The binder covers a largely helical surface of its target, restriction endonuclease subunit S. At one end, the target's N-terminal helix offers a patch of aliphatic side chains. A tryptophan on a strand lies near the middle, and at the far end more helical surface mixes nonpolar residues with charged ones.

Target sequence: MSKIDELIQELCPNGVEWKPLGDICISLKKGTLKQGELISDGAYPVINSGREWYGFYNSYNNEEGAFIIAARGEYAGFVSYIATKFWAGGLCYPYRSIKEDVILTKFIYYYLKNIEQSIMNVLVARGSIPAINKSDVDKIQIPIPSLPIQQEIVSILDKFTELEAELEAELEARKKQYEYYRNKLLTFKNRADT

The binder is an 88-residue miniprotein with three helices, the second of which supplies much of the interface.

Starting sequence: MERRVRFTEEDFEYLRELQRLANELAERAKRQGMSDEEKEEVIRIFGELSILTPVMSFPEVLESSVRAARRFLRRIERRLRRLARRFR

Folding the sequences together gives this model.
Amino acid sequence: MSKIDELIQELCPNGVEWKPLGDICISLKKGTLKQGELISDGAYPVINSGREWYGFYNSYNNEEGAFIIAARGEYAGFVSYIATKFWAGGLCYPYRSIKEDVILTKFIYYYLKNIEQSIMNVLVARGSIPAINKSDVDKIQIPIPSLPIQQEIVSILDKFTELEAELEAELEARKKQYEYYRNKLLTFKNRADT
Amino acid sequence: MERRVRFTEEDFEYLRELQRLANELAERAKRQGMSDEEKEEVIRIFGELSILTPVMSFPEVLESSVRAARRFLRRIERRLRRLARRFR
Repeated sequence: MSKIDELIQELCPNGVEWKPLGDICISLKKGTLKQGELISDGAYPVINSGREWYGFYNSYNNEEGAFIIAARGEYAGFVSYIATKFWAGGLCYPYRSIKEDVILTKFIYYYLKNIEQSIMNVLVARGSIPAINKSDVDKIQIPIPSLPIQQEIVSILDKFTELEAELEAELEARKKQYEYYRNKLLTFKNRADT
Repeated sequence: MERRVRFTEEDFEYLRELQRLANELAERAKRQGMSDEEKEEVIRIFGELSILTPVMSFPEVLESSVRAARRFLRRIERRLRRLARRFR
């Protein structure tokens, strides 16, 4: 039986186990950093409530390998992953799996990222400042297929992430090439002037 | 050995219809408010559909796998229609 058949048979007729996110993950340390405390050439990224890193700092409150859910603001519900040591700010919910031999932190990240828009549509309270409650995040049901299936999914998705980065680098190189030739051709006409 | 097959275009059309229905319910959830249990059920349906989408794209699976996935999709439809009766 192929791994795809195994996944279908686990999900469909018998179902996989599903557990609340709060039962399988630990909530990680976080602490407020004011914008004036950020250090532009600091060693560690600071994650808060945006799609981009908030800034940098010279200390960290978390070891590498976590997923983070933005708690408030325009991007409440946004799901990110960080592979380095980092500082989690006060406007996010950082998590890690309690037991990696049961469920991989990166599998949970990829699953949540795949349903990110649904999380935003269903769980984010609308108002002057959008927000998502930790209790609602902790209740999100996470599927727990067998560890080999989780590893296969993460491996495939990691390879697609690598390919995307390669394609973005190639696109940027071609944009620079296009700009160079455009400027060169237009400058020809100006240089032939009086 | 069991014959290997692939999902049909009709299977994909069905999956897309269920995704459309789930999206319509999510929009109503934004406007009408849902219980915690209803929110959990809608999110879980999105999760189940999101896992099946890439799986159904594989070129060769067992016939029993196709039947299992079809039964699962029908269960999702019943859950969606039950939720839909709660909302206009």

All structures here are computed models, and the binding outcomes are predicted from them rather than measured. Each mutant is made from the best design so far and compared with it, and every replacement is in the binder.

## Mutant 1: position 72

Phenylalanine 72, which rests against target Cys12 from helix 3, is changed to asparagine. The predicted effect on binding is an improvement, and Asn72 is carried forward.

Asparagine still touches Cys12, although binder Ala68 loses its contact with target Pro13 and binder Arg75 its hydrogen bond to the Cys12 backbone. A small polar group may suit this spot, but the contacts do not explain the gain.

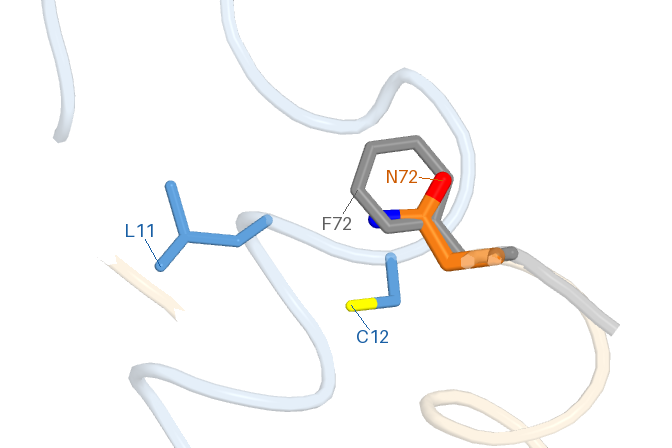
Phenylalanine 72 (gray) to asparagine (orange), with target Leu11 and Cys12 in blue. These views use one predicted model apiece and draw its polar contacts as dashes; the description keeps to bonds found in a majority of the models.

## Mutant 2: positions 4 and 68

This mutant combines arginine 4 to lysine with alanine 68 to tyrosine. Arg4, in a loop, forms a salt bridge with target Asp5, while Ala68, in helix 3, grazes target Gln9 and Cys12. The pair is predicted to bind far more loosely than the best design so far and is dropped.

The mutant cannot be placed reliably on the target. Tyrosine may crowd the interface, or lysine may reproduce the salt bridge poorly; the two effects cannot be separated.

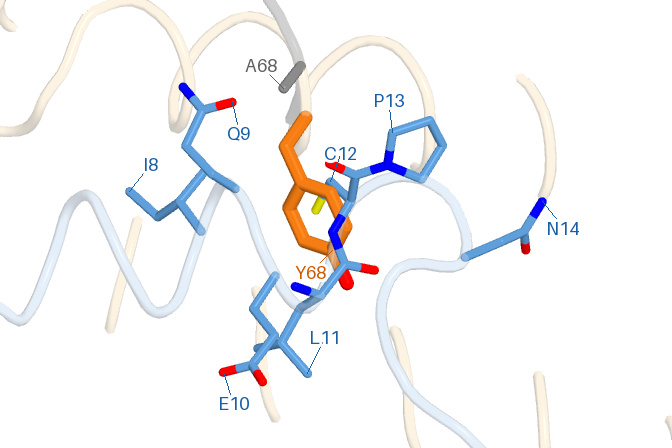
Alanine 68 to tyrosine, overlaid on the earlier design's pose beside target residues Ile8 through Asn14.

## Mutant 3: positions 30 and 44

Lysine 30 to leucine alters a helix 1 contact with target Asn121, and arginine 44 to valine alters a helix 2 contact with target Trp18. Together they push predicted binding sharply downward, and neither is kept.

No dependable model of the complex emerges. Both replacements remove length and positive charge, so either could be responsible.

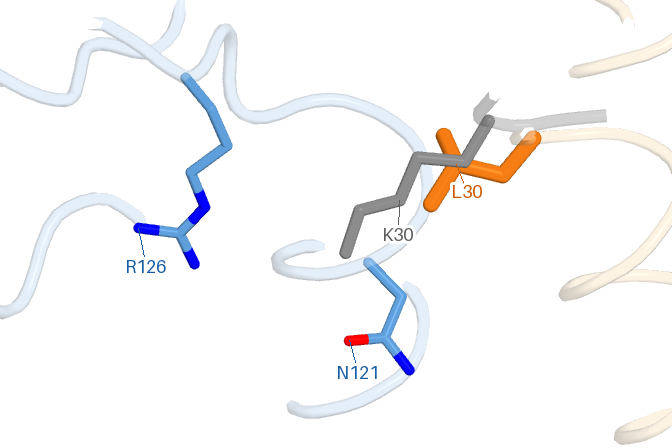
Lysine 30 to leucine, with target Asn121 and Arg126.

## Mutant 4: position 44

Arginine 44, the neighbor of target Trp18, is now changed alone, to isoleucine. The expected result is a large impairment, so arginine stays.

The binder's placement is again uncertain. Arginine can lay its flat, cationic end over an aromatic ring, an interaction that a short, branched side chain presumably cannot replace.

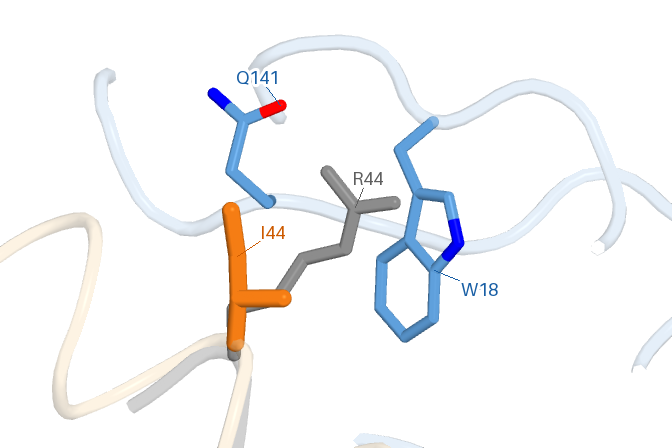
Arginine 44 to isoleucine, with target Trp18 and Gln141.

## Mutant 5: position 39

Lysine 39 in helix 2 is changed to leucine. The lysine lies against target Val122 and Leu123 and forms a salt bridge with target Asp136. Modelled binding is far looser, and the replacement is rejected.

There is no trustworthy bound structure to inspect. Lysine may fit because its slender chain can follow a nonpolar surface while ending in a charge.

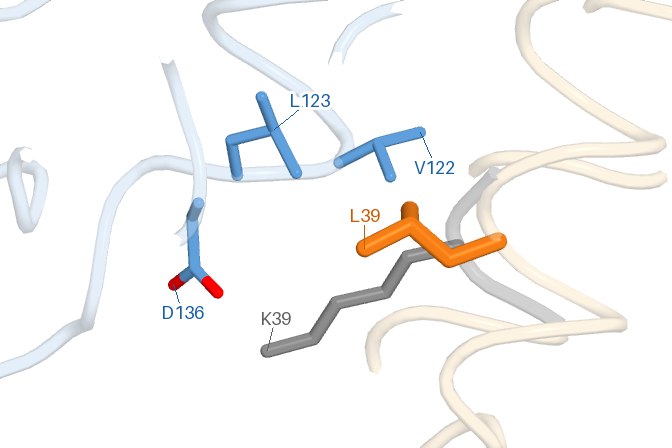
Lysine 39 to leucine, with target Val122, Leu123 and Asp136.

## Mutant 6: position 62

Leucine 62 to tyrosine changes a loop residue that touches target Met1 and Asp5 and makes a backbone hydrogen bond to the latter. This moves predicted binding downward, so leucine remains.

Tyrosine preserves the same interactions, which leaves the loss unexplained.

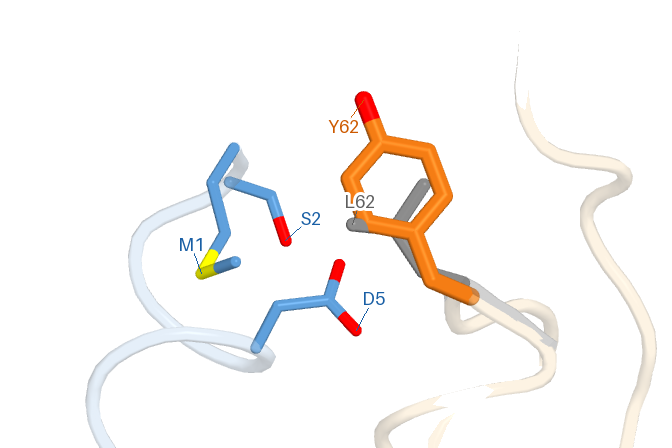
Leucine 62 to tyrosine, with target Met1, Ser2 and Asp5.

## Mutant 7: position 40

Glutamate 40, which leans on target Lys139 from helix 2, is changed to glutamine. The prediction is a large improvement, and Gln40 joins Asn72 in the best design so far.

Glutamine keeps the Lys139 contact and adds hydrogen bonds to the backbone of target Asp136 and Ile140. The likely reason is that an amide can donate hydrogen bonds to carbonyl oxygens, as a carboxylate cannot. The gain comes even though binder Lys39 loses its salt bridge to Asp136.

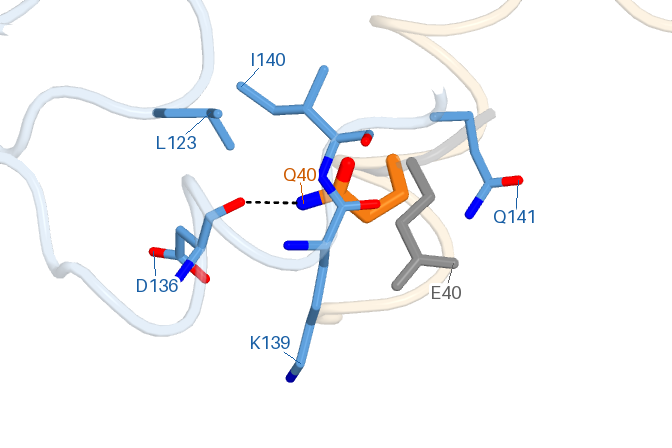
Glutamate 40 to glutamine, with target Asp136, Lys139, Ile140 and their neighbors.

## Mutant 8: positions 47 and 61

Glycine 47 to leucine is paired with valine 61 to arginine. Gly47, in helix 2, lightly brushes target Trp18, Tyr111 and Ile115, and Val61, in a loop, meets target Ile8. Binding is computed to be far looser, and both replacements are discarded.

The modelling settles on no clear arrangement. Leucine may not fit where glycine lets the helix approach closely, but this mutant does not isolate that effect.

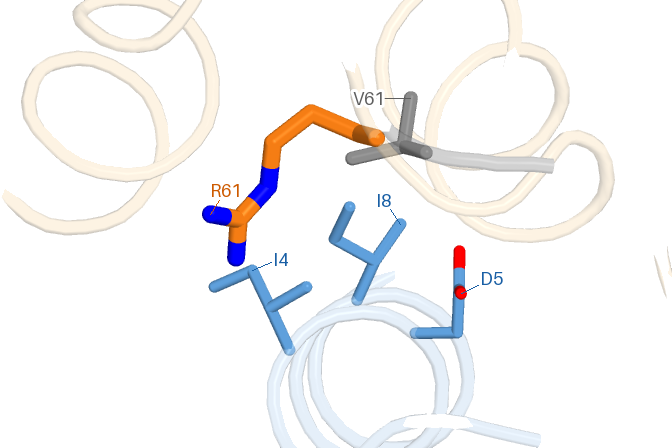
Valine 61 to arginine, overlaid on the earlier design's pose beside target Ile4, Asp5 and Ile8.

## Mutant 9: position 51

Isoleucine 51 to valine trims a helix 2 residue nestled among target Leu11, Trp18, Tyr111 and Pro143. Predicted binding essentially does not move, and isoleucine is retained.

Valine reaches only Leu11 and Tyr111, suggesting that the other contacts add little from this position.

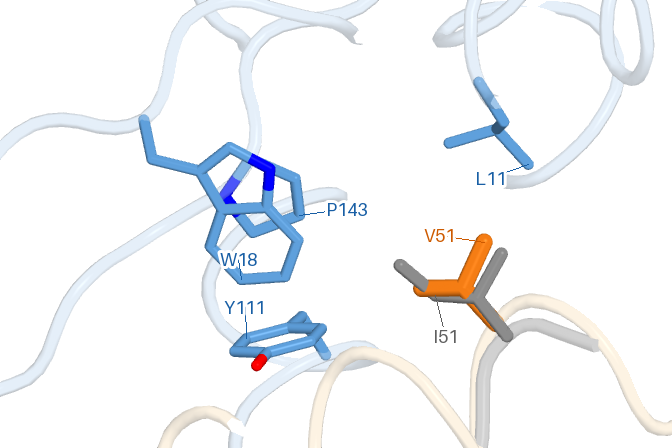
Isoleucine 51 to valine, with target Leu11, Trp18, Tyr111 and Pro143.

## Mutant 10: positions 12 and 54

Phenylalanine 12 to arginine in helix 1 accompanies proline 54 to phenylalanine in helix 2. Neither original residue touches the target consistently. The models indicate a probable improvement, and both replacements are carried forward.

Arg12 makes no lasting contact, whereas Phe54 settles against target Leu7, Leu11 and Ile153. Meanwhile, binder Ile51, Val55 and Asn72 lose their packing with target Tyr111, Leu7 and Cys12, respectively. Burying a ring and relieving a helix of proline are plausible benefits, although neither replacement is tested alone.

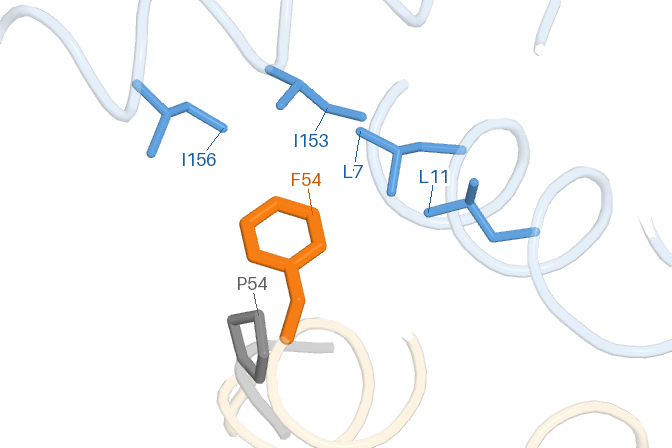
Proline 54 to phenylalanine, with target Leu7, Leu11, Ile153 and Ile156.

## Mutant 11: position 39

Lysine 39, still lying along target Val122 and Leu123, is changed to phenylalanine. The mutant is expected to bind far more loosely, so lysine stays.

The ring contacts target Leu123 and Lys139 but misses Val122. Binder Lys30 and Val55 gain contacts, yet binder Met34 leaves Val122 and binder Gln40 loses its hydrogen bond to target Asp136. Taken with the leucine result, this suggests that hydrophobic bulk cannot substitute for a flexible, charged chain here.

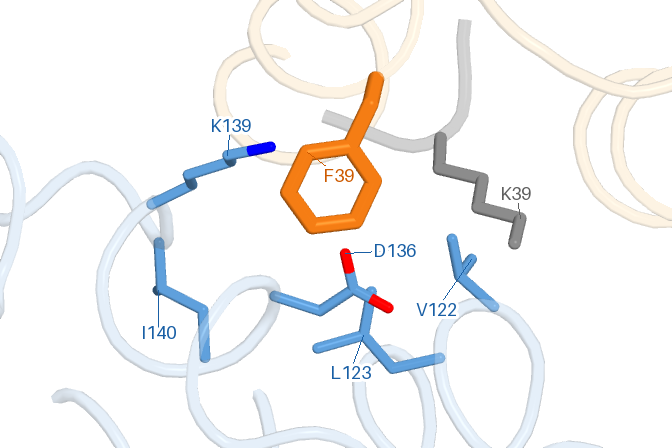
Lysine 39 to phenylalanine, with target Val122, Leu123, Asp136, Lys139 and Ile140.

## Mutant 12: position 25

Leucine 25 to alanine shortens a helix 1 residue with no persistent target contact. This leaves predicted binding about where it was, and the replacement is not adopted.

Alanine likewise stays clear of the interface, which probably accounts for the tolerance. Binder Phe54 loses touch with target Ile153 at no evident cost.

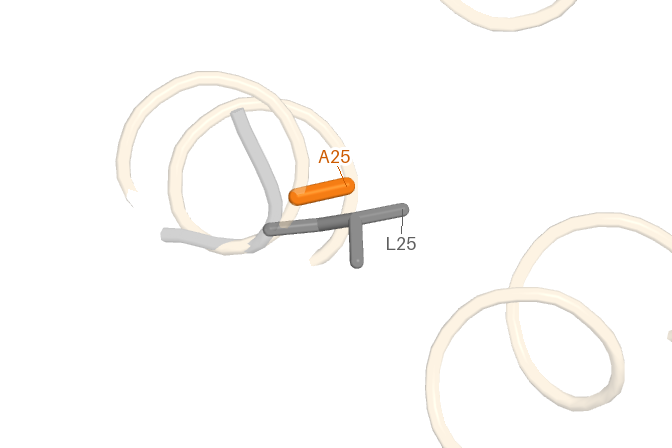
Leucine 25 to alanine, with no target residue near enough to be drawn.

## Mutant 13: position 61

Valine 61, the loop residue beside target Ile8, is changed to lysine. The computed outcome is a probable tie, and valine remains.

Lysine touches target Ile4 as well as Ile8, and binder Val55 also reaches Ile4. The lysine's methylene groups may stand in for valine while its charge stays in solvent.

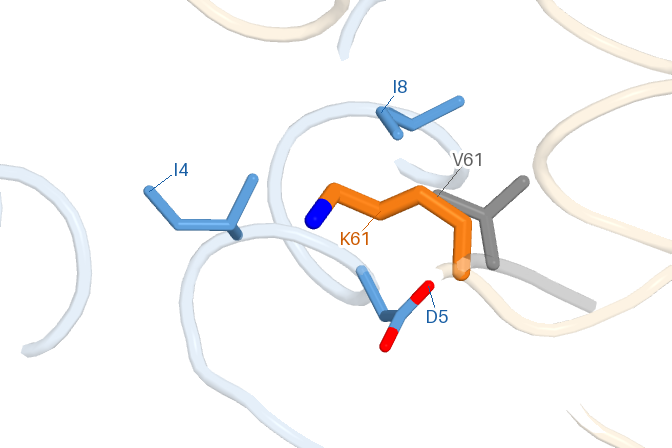
Valine 61 to lysine, with target Ile4, Asp5 and Ile8.

## Mutant 14: positions 40 and 44

Glutamine 40 to glutamate is combined with arginine 44 to glutamate. Gln40 hydrogen-bonds to the backbone of target Asp136 and touches target Lys139, while Arg44 rests on target Trp18. Predicted binding is far looser than for the best design so far, and the pair is dropped.

No reliable binding mode is found. Undoing the favorable amide and removing the tryptophan's partner may both contribute.

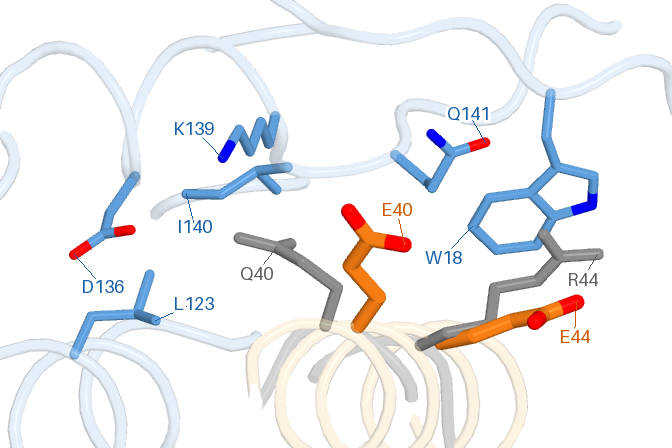
Glutamine 40 and arginine 44 to glutamate, overlaid on the earlier design's pose near target Trp18, Asp136 and Lys139.

## Mutant 15: position 58

Phenylalanine 58 to tyrosine adds a hydroxyl to a loop residue that covers target Ile4 and Ile8. This shifts modelled binding in neither direction appreciably, so phenylalanine is kept.

Tyrosine retains only Ile4, and binder Asn72 again lies against target Cys12. Either ring apparently serves.

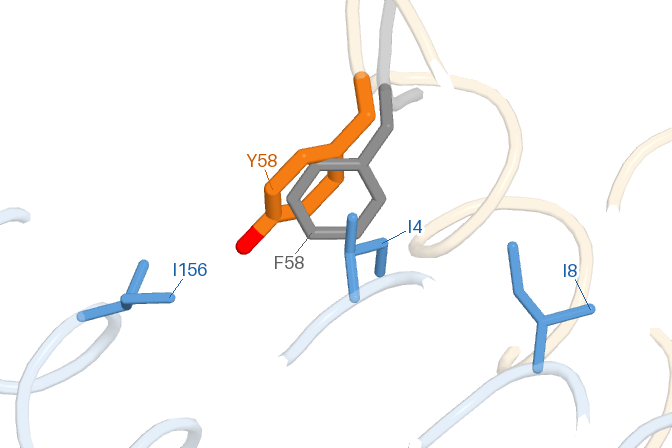
Phenylalanine 58 to tyrosine, with target Ile4, Ile8 and Ile156.

## Mutant 16: position 44

Arginine 44 to glutamate, made alone, reverses the charge next to target Trp18. The prediction is a large impairment, and arginine is retained.

Glutamate contacts target Gln141 instead, and the binder shifts on the target. As with isoleucine, losing the pairing of arginine with tryptophan is the likely cause.

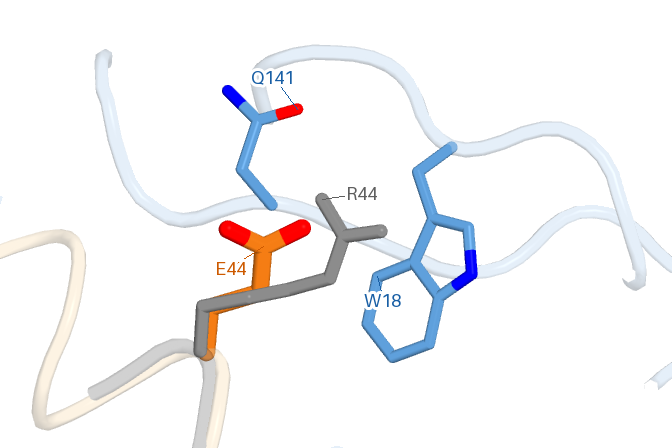
Arginine 44 to glutamate, with target Trp18 and Gln141.

## What the target wants from a binder

The best design overall is mutant 10, which carries Arg12, Gln40, Phe54 and Asn72. It is predicted to bind far better than the starting design, and its interface is modelled with confidence.

Final sequence: MERRVRFTEEDREYLRELQRLANELAERAKRQGMSDEEKQEVIRIFGELSILTFVMSFPEVLESSVRAARRNLRRIERRLRRLARRFR

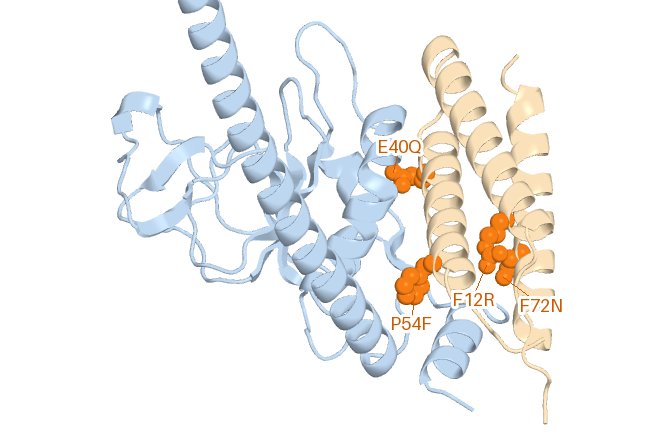
The final complex, with the target pale blue, the binder pale orange and side chains that differ from the start as orange spheres.

The predictions favor an interface carried by binder helix 2, with three long polar side chains: Lys39 along target Val122 and Leu123, Gln40 donating a hydrogen bond to the backbone of target Asp136, and Arg44 against target Trp18.

They also favor nonpolar cover for the target's N-terminal helix, supplied by binder Ile51, Phe54, Val55, Phe58, Val61 and Leu62, although the benefit of Phe54 is seen only together with Arg12. This region is more forgiving, accepting valine at 51, tyrosine at 58 or lysine at 61. At binder position 72, asparagine is preferred to phenylalanine, and in the final model it hydrogen-bonds to the backbone of target Cys12.

The predictions argue against leucine or phenylalanine at binder position 39, glutamate at 40, isoleucine or glutamate at 44, and tyrosine at 62. Large side chains in place of binder Gly47 or Ala68 are also suspect, though that evidence comes only from double mutants.